# Designing a minibinder against a Eubacteriales lipoprotein

A leucine near the C-terminus of this Eubacteriales lipoprotein stood out in the binding site, cradled by side chains from a loop, a strand and a helix of the 76-residue starting minibinder.

Target sequence: MTKKIYRTFFLIILLLLSLTSCQSQKNEASKDLTGIPVDISKTESVSIYYGSICYSFYDENKETISNVADLLRGFSLKEVPDGTLDSTTTYQIYFSNSKGQTGAVNVDEKGMFYLPDTKKYYQVDEGTFHLEELKKIYQDSMNAGGFDKSQCLIQ

Starting binder: QLPLLQYDLDEVIVADNAEEVLAAVRREGPVVAQAIIPGPRGRREVLLQLASGRVYRLRSDEAYARFRRLYIELMQ

Predicted structure:
């Protein structure tokens, strides 16, 4: 009776180990991208530009910078060969300091990501990207500032 | 739709007034992209990318409003 139980546990353990090894996915899950790389400690500002509106969210507040960066974590990304962005629904998110960019990502409302640094397209593999929180940050800022689309030179 | 705007904050040229940016438009070509940015205390700033690729920053609503009026007249 104990030998039968041990054999069953051993087979289950081996099966679990095999599943873990098979899910290594070193080539499919971009190992560089457990979220979007952002050097928060060197970041002094964040901006969010939305492709069909000439308004850009911008803030230098460290709590705000951290809140936007938090939206870009908690998921993994898998490269999508031959991906494209819908430029009319693309959020361009830039983290910067006085020396330049400390992180950058473009994401459209269909969930396609583009990283300028790698020049590659990605989709979420595991976890969740909270697009509606990003939209809320952008829209609340735009509304609070009294933005009017008629102020854009390019329509 | 607006084109995707890319800029380096160190390379953005701060302009004091509308006339400075209009002079740049005459030398470097028309505005090809823009972003209206929230500023302190509800003030707004505007980034204006010219065909040259250079980006100018106007730091007040008043400067942008004047630029917009004069630019529309210039381009017509």
């Amino acid at each position: 009776m104990t030998k039968k139980i041990y054999r069953t546990f051993f087979l289950i353990i081996l099966l679990l180990l095999s599943l873990t090894s098979c899910q290594s996915q070193k080539n499919e899950a971009s190992k560089d991208l457990t979220g979007i790389p952002v050097d928060i400690s060197k970041t002094e500002s964040v901006s969010i530009y939305y492709g069909s509106i000439c308004y850009s969210f911008y803030d230098e507040n460290k709590e705000t910078i951290s809140n936007v960066a938090d939206l870009l974590r908690g998921f993994s990304l898998k490269e999508v060969p031959d991906g494209t962005l819908d430029s009319t629904t693309t959020y361009q998110i830039y983290f910067s300091n006085s020396k330049g960019q400390t992180g950058a990502v473009n994401v459209d409302e269909k969930g396609m990501f583009y990283l300028p640094d790698t020049k590659k397209y990605y989709q979420v593999d595991e976890g969740t990207f909270h697009l509606e929180e990003l939209k809320k940050i952008y829209q609340d800022s735009m509304n609070a500032g009294g933005f009017d689309k008629s102020q854009c030179l390019i329509q | 739709q607006l084109p995707l705007l890319q800029y380096d904050l160190d390379e953005v040229i701060v302009a004091d007034n509308a006339e400075e940016v209009l002079a740049a438009v005459r030398r470097e070509g028309p505005v090809v992209a823009q972003a209206i940015i929230p500023g302190p205390r509800g003030r707004r700033e505007v980034l204006l990318q010219l065909a040259s690729g250079r980006v100018y920053r106007l730091r007040s609503d008043e400067a942008y409003a004047r630029f917009r009026r004069l630019y529309i007249e210039l381009m017509q």

That leucine was target L153. Nearby, the binder's first strand paired with target C54 and S56. Nothing here was measured: the structures were predicted, and each effect came from comparing those predicted interfaces. Every mutant was built on the baseline, meaning the best design so far, and mutated positions always refer to the binder.

## The strands and the N-terminal loop

The first mutant combined Q to Y at position 34 with R to E at position 44. Q34 had touched target Y49, C54, C152 and L153, while R44 hydrogen-bonded to target Q151. Versus the baseline, it was predicted to bind far worse. No reliable pose emerged, so crowding by the tyrosine and loss of the arginine's bond were only possible explanations.

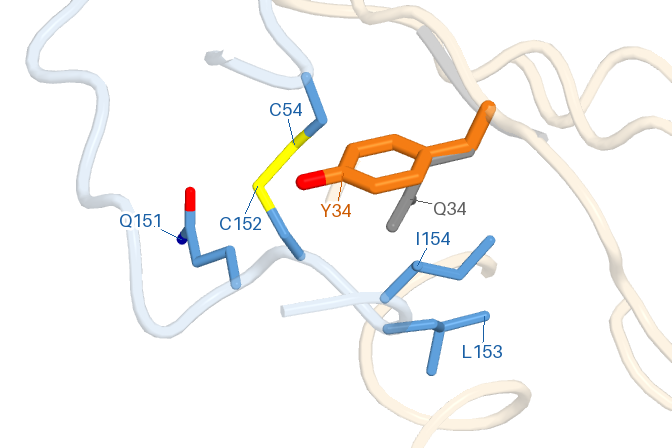
Q to Y at position 34, overlaid on the earlier pose near target C54 and L153, with the old side chain gray, the new one orange and target residues blue. Throughout, dashed lines are the polar contacts of just the one model drawn; the discussion ignores those that don't recur across predictions.

Next came P to E at position 3 and L to E at position 5. P3 had grazed target Y49, and L5 had no stable contact. The baseline was predicted to remain by far the better binder. The mutant had no trustworthy pose, and the sparse original contacts did not explain why.

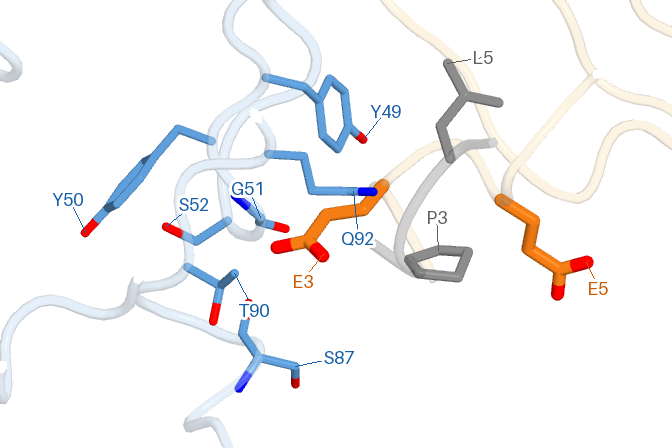
P to E at position 3 and L to E at position 5, overlaid on the earlier pose near target Y49 and Q92.

P to G at position 38 was paired with R to W at position 44. P38 had rested against target Y55, F57 and Y58, and R44 bonded to target Q151. The predicted outcome was a large gain, making this the new baseline. The binder shifted, and G38 formed backbone hydrogen bonds with target Y55, S56 and Y58. W44 lay against target G145 and Q151, and binder P40 reached target F57 and D59. Glycine has the backbone NH that proline lacks, which plausibly extended the strand pairing, though neither mutation was tested alone.

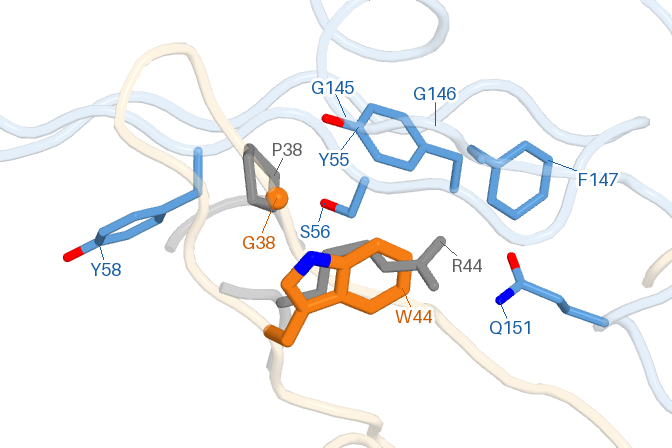
P to G at position 38 and R to W at position 44, with target Y55, S56, Y58, G145 and Q151.

L to V at position 4 altered a residue with no lasting contact in this baseline. Predicted association was on par with the baseline, which stayed. The pose moved and V4 only brushed target I12, Q92 and Y94, probably too lightly to matter.

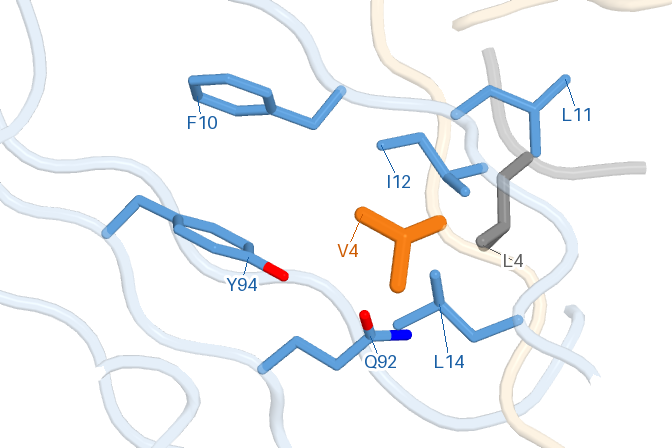
L to V at position 4 near target I12, Q92 and Y94, with the old binder overlaid on the new pose.

Another mutant carried Q to M at position 34 and I to V at position 37. Q34 had contacted target C54, C152 and L153, bonding to the L153 backbone, and I37 leaned on target Y58. This variant kept its predicted affinity and was not adopted. In a shifted pose, M34 lost the bond but added target I154, while V37 stayed on Y58. Extra nonpolar contact may have offset the missing bond.

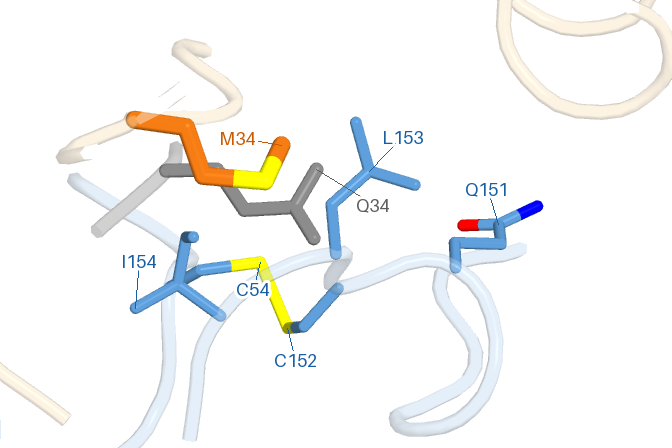
Q to M at position 34, with target C54, C152, L153 and I154.

Q to D at position 1 came with D to I at position 61. Q1 had skimmed target I154 and Q155, and D61 target Q151. Compared with the baseline, the mutant showed a loss of predicted affinity. D1 grazed target S87, and I61 had no stable partner. The binder moved, gaining some contacts while its W44 left target Q151 for Y55, but no clear cause stood out.

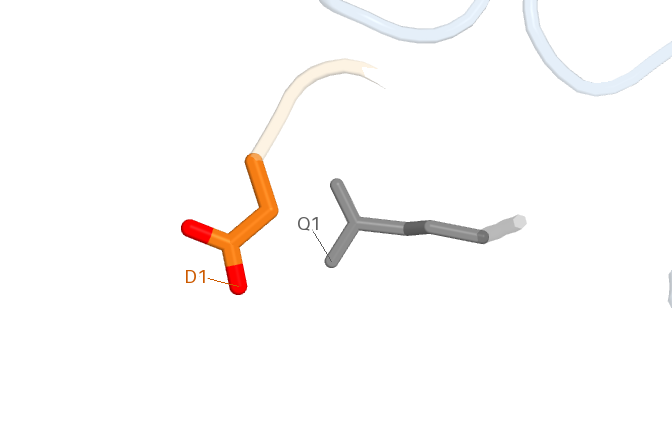
Q to D at position 1, with the old binder overlaid on the new pose and no target residue near enough to draw.

## The hydrophobic side chains around the first strand

V to L at position 31 lengthened a side chain that sat against target L153. It was predicted to bind about as well as the baseline, which was retained. L31 also reached target I154, binder Q34 bonded to the I154 backbone, and binder I72 met target L153. There seemed to be room for leucine, but little reward.

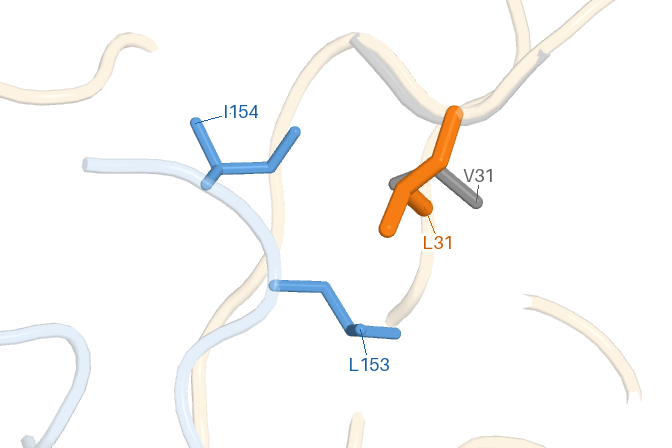
V to L at position 31 beside target L153 and I154, with the old binder overlaid on the new pose.

Q to E at position 1 accompanied I to L at position 36. Q1 had brushed target I154 and Q155. I36 paired with target C54 and S56 through its backbone and nestled against C54, F147 and Q151. The baseline was expected to stay the better binder. L36 kept those contacts, E1 grazed target S87, and binder W44 lost target Q151. Isoleucine's β-branching may suit the strand better, but an acidic first residue had also featured in an earlier loss.

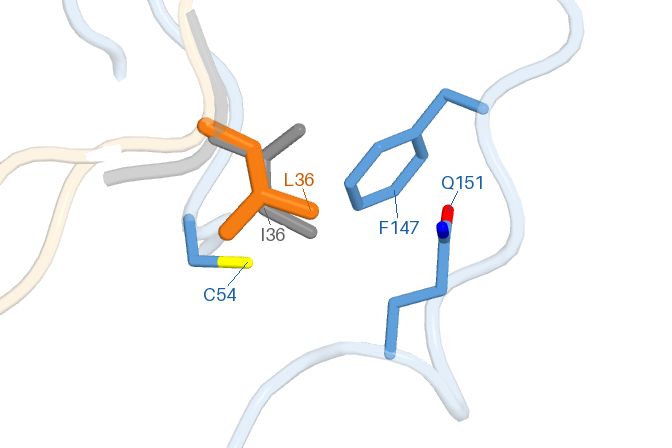
I to L at position 36, with target C54, F147 and Q151.

I to Y at position 36 changed that same residue alone, against target C54, F147 and Q151. The computed outcome was a large loss. Backbone pairing survived, but the pose shifted and Y36 traded target Q151 for Y55. Binder W44 also lost Q151, although binder R68 gained a bond to its backbone. The ring was probably too bulky for this spot.

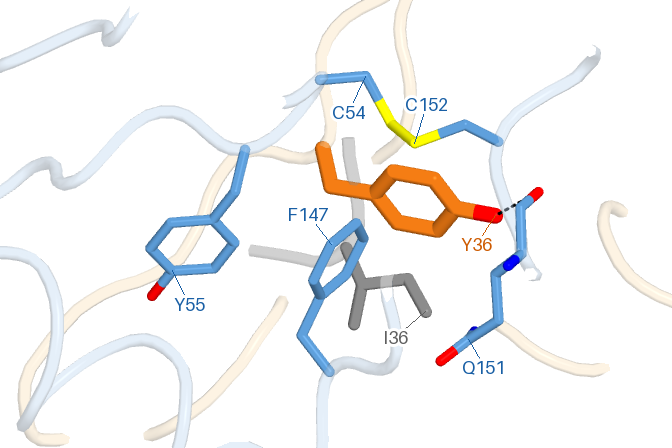
I to Y at position 36, with target C54, Y55, F147 and Q151.

L to E at position 48 changed a second-strand residue that only just reached target L153. Predicted association was strongly disfavored relative to the baseline. E48 made no stable contact, and the binder moved. The charge may have disturbed the binder's own hydrophobic packing beneath the interface.

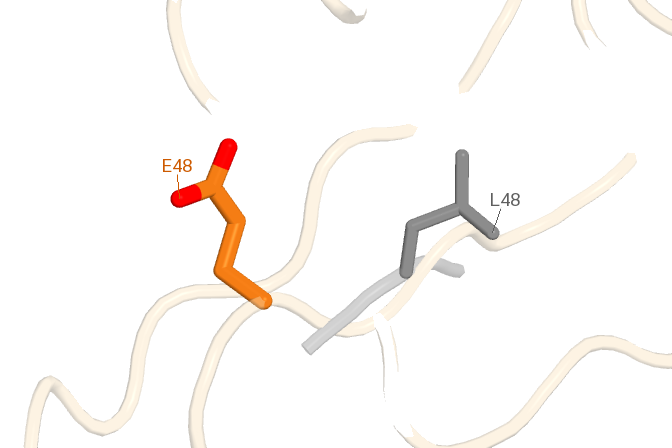
L to E at position 48, with the old binder overlaid on the new pose and no target residue within drawing range.

## The second helix and the target's tail

Y to F at position 64 went with R to K at position 68. Y64 and R68 had hydrogen-bonded to the backbones of target Q151 and S150, respectively. Both rested on Q151, and R68 also on L153. The variant lost much of its predicted affinity. F64 and K68 touched L153, and K68 kept the S150 bond, but both left Q151, as did binder W44. A new bond from binder Q34 to the Q151 backbone apparently could not compensate for losing the tyrosine hydroxyl and that packing.

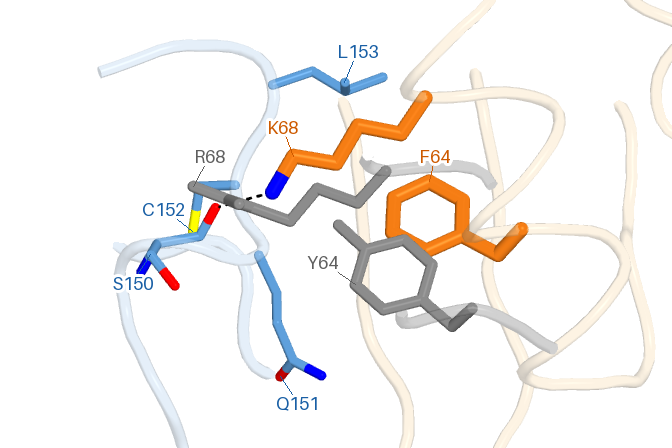
Y to F at position 64 and R to K at position 68, with target S150, Q151 and L153.

I to N at position 37 and Y to Q at position 71 replaced residues lying on target Y58 and L153, respectively. Compared with the baseline, modelled affinity fell sharply. In a shifted pose, N37 stayed on Y58 and bonded to target S56, but Q71 lost L153 and binder W44 lost target Q151. The new polar bond was likely poor compensation for uncovering the leucine.

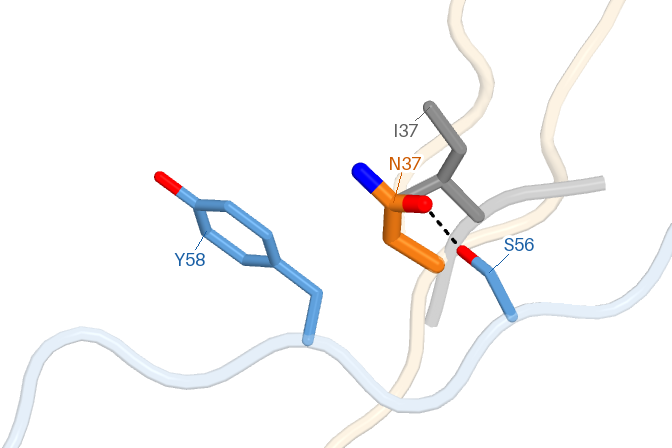
I to N at position 37, with target S56 and Y58.

R to H at position 68 swapped the residue bonding to the target S150 backbone and covering Q151 and L153. It was predicted to bind better and became the baseline. H68 made the same contacts, so they did not explain the difference. Perhaps the compact ring held them with less flexibility to give up.

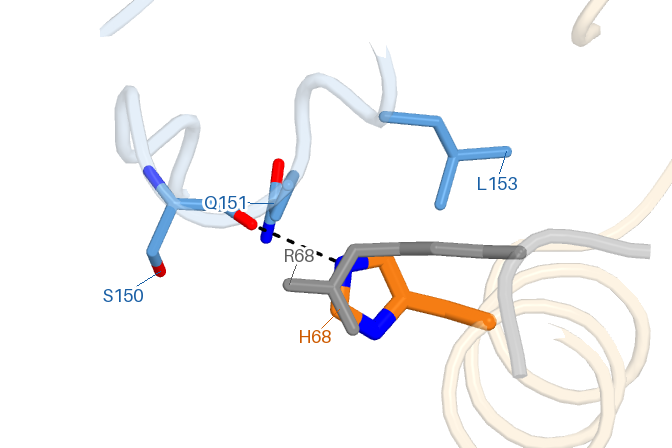
R to H at position 68, with target S150, Q151 and L153.

F to Y at position 67 added a hydroxyl to a ring pressed against target L153. The baseline was predicted to be much the stronger binder. Y67 still touched L153, but binder V31 no longer did, and binder G38 lost a backbone bond to target S141. The hydroxyl may have been poorly accommodated in this nonpolar cluster.

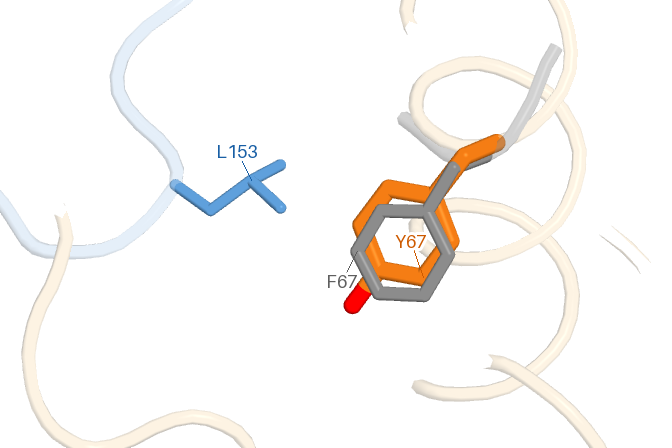
F to Y at position 67, beside target L153.

## The loops and the flanking contacts

L to G at position 2 was combined with Q to E at position 34. L2 had no consistent partner, while Q34 touched target C54, C152 and L153 and bonded to the L153 backbone. The predicted outcome was a loss. E34 preserved those contacts and G2 grazed target Q92. Partly burying a charge may have been costly, though the glycine could also have contributed.

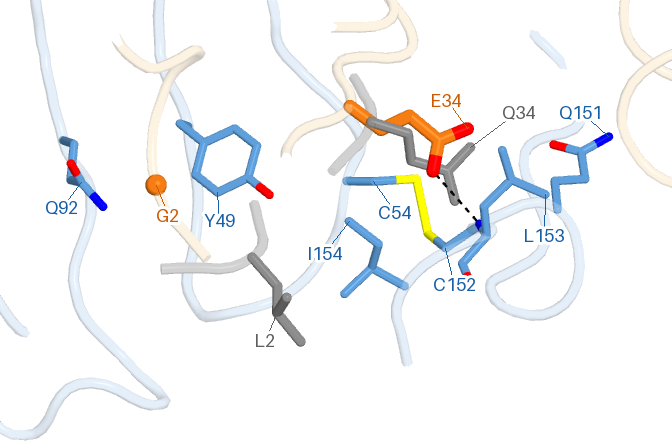
Q to E at position 34 and L to G at position 2, with target C54, Q92, C152 and L153.

R to N at position 43 joined H to S at position 68. R43 had no stable contact, whereas H68 engaged target S150, Q151 and L153. Modelled association was heavily disfavored against the baseline. N43 found no partner, and S68 only brushed L153, probably being too short to reach S150. The pose shifted: binder I36 left target Y55, and binder G38 and G39 lost their bonds to target S141, with G39 bonding to Y55 instead.

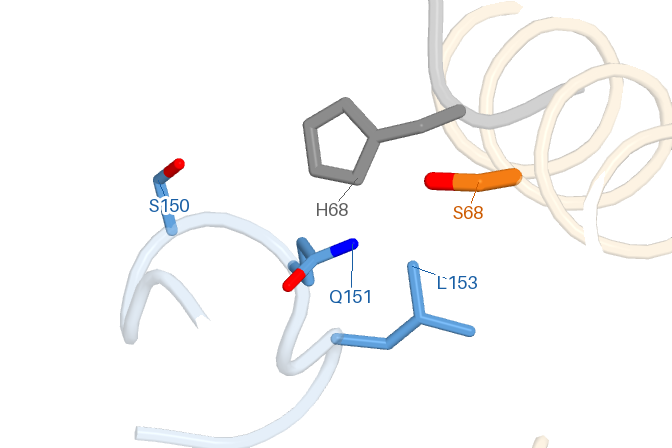
H to S at position 68, with target S150, Q151 and L153.

L to M at position 2 and A to I at position 33 changed a residue without steady contacts and one that skimmed target I154. This variant lost predicted affinity. M2 settled against target L85, S87, T90 and Q92, and I33 still only skimmed I154. Meanwhile, binder Q34 lost target C152 and binder G38 lost its bond to target S141, so the peripheral gains may have come at the main site's expense.

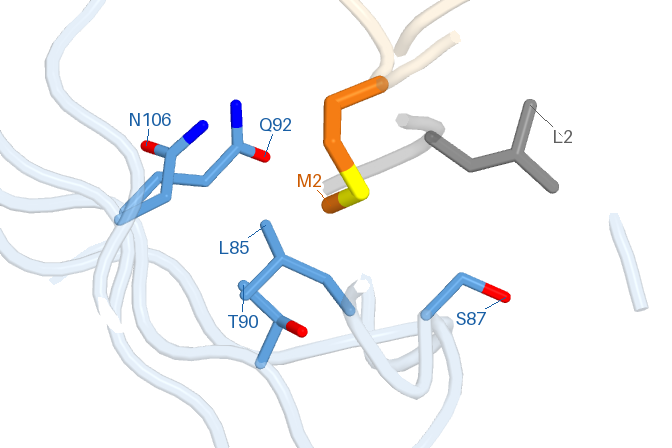
L to M at position 2 near target L85, S87, T90 and Q92, with the old binder overlaid on the new pose.

Q to L at position 34 was tried with G to I at position 42. Q34 had contacted target C54, C152 and L153, and G42 lay lightly against target S141, A144 and G145. Compared with the baseline, predicted affinity dropped steeply. L34 lost C152 and the bond to the L153 backbone, while I42 met target I5 and Y58 in a shifted pose. Binder G38 and G39 lost their S141 bonds. Since the methionine mutant had tolerated losing the L153 bond, added bulk at position 42 was a plausible, though unisolated, cause.

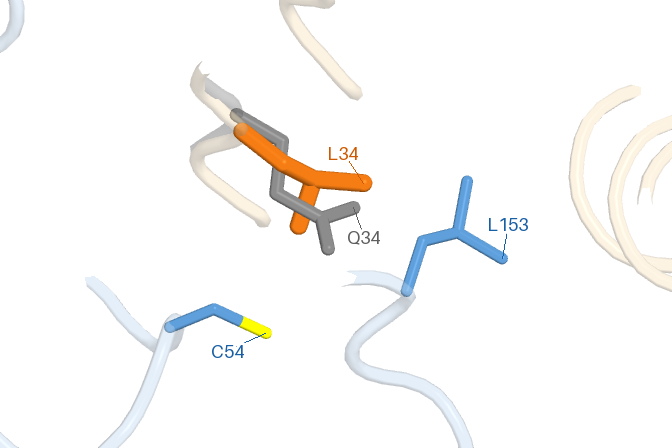
Q to L at position 34 beside target C54 and L153, with the old binder overlaid on the new pose.

## What the target wants from a binder

The best design carried P to G at position 38, R to W at position 44 and R to H at position 68. It had a confidently modelled interface and was predicted to bind far better than the start.

Final binder: QLPLLQYDLDEVIVADNAEEVLAAVRREGPVVAQAIIGGPRGRWEVLLQLASGRVYRLRSDEAYARFHRLYIELMQ

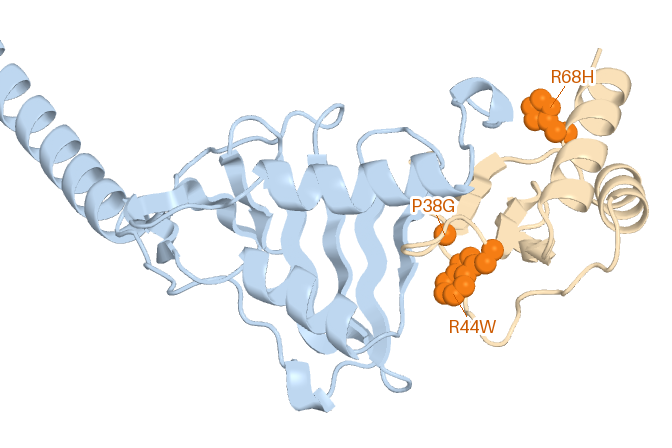
The final complex, with the target pale blue, the binder pale orange and side chains that differ from the start as orange spheres.

The predictions favored a binder strand paired with target C54, S56 and Y58, with isoleucine at position 36, a branched hydrophobe at 37 and glycine at 38. Binder G38 and G39 also bonded to target S141, and P40 covered target F57 and D59. W44 arrived with the largest gain but had no steady contact in the final model.

Around target L153, they favored valine or leucine at binder position 31, glutamine or methionine at 34, phenylalanine at 67 and tyrosine at 71. Tyrosine at 64 and histidine at 68 supplied hydrogen bonds to the backbone of target Q151 and S150.

They argued most directly against tyrosine at 36 or 67 and glutamate at 48. Paired mutations also cast doubt on acidic residues near the binder's N-terminus, bulk at 42 and a short side chain at 68. Extra peripheral contacts brought no predicted benefit.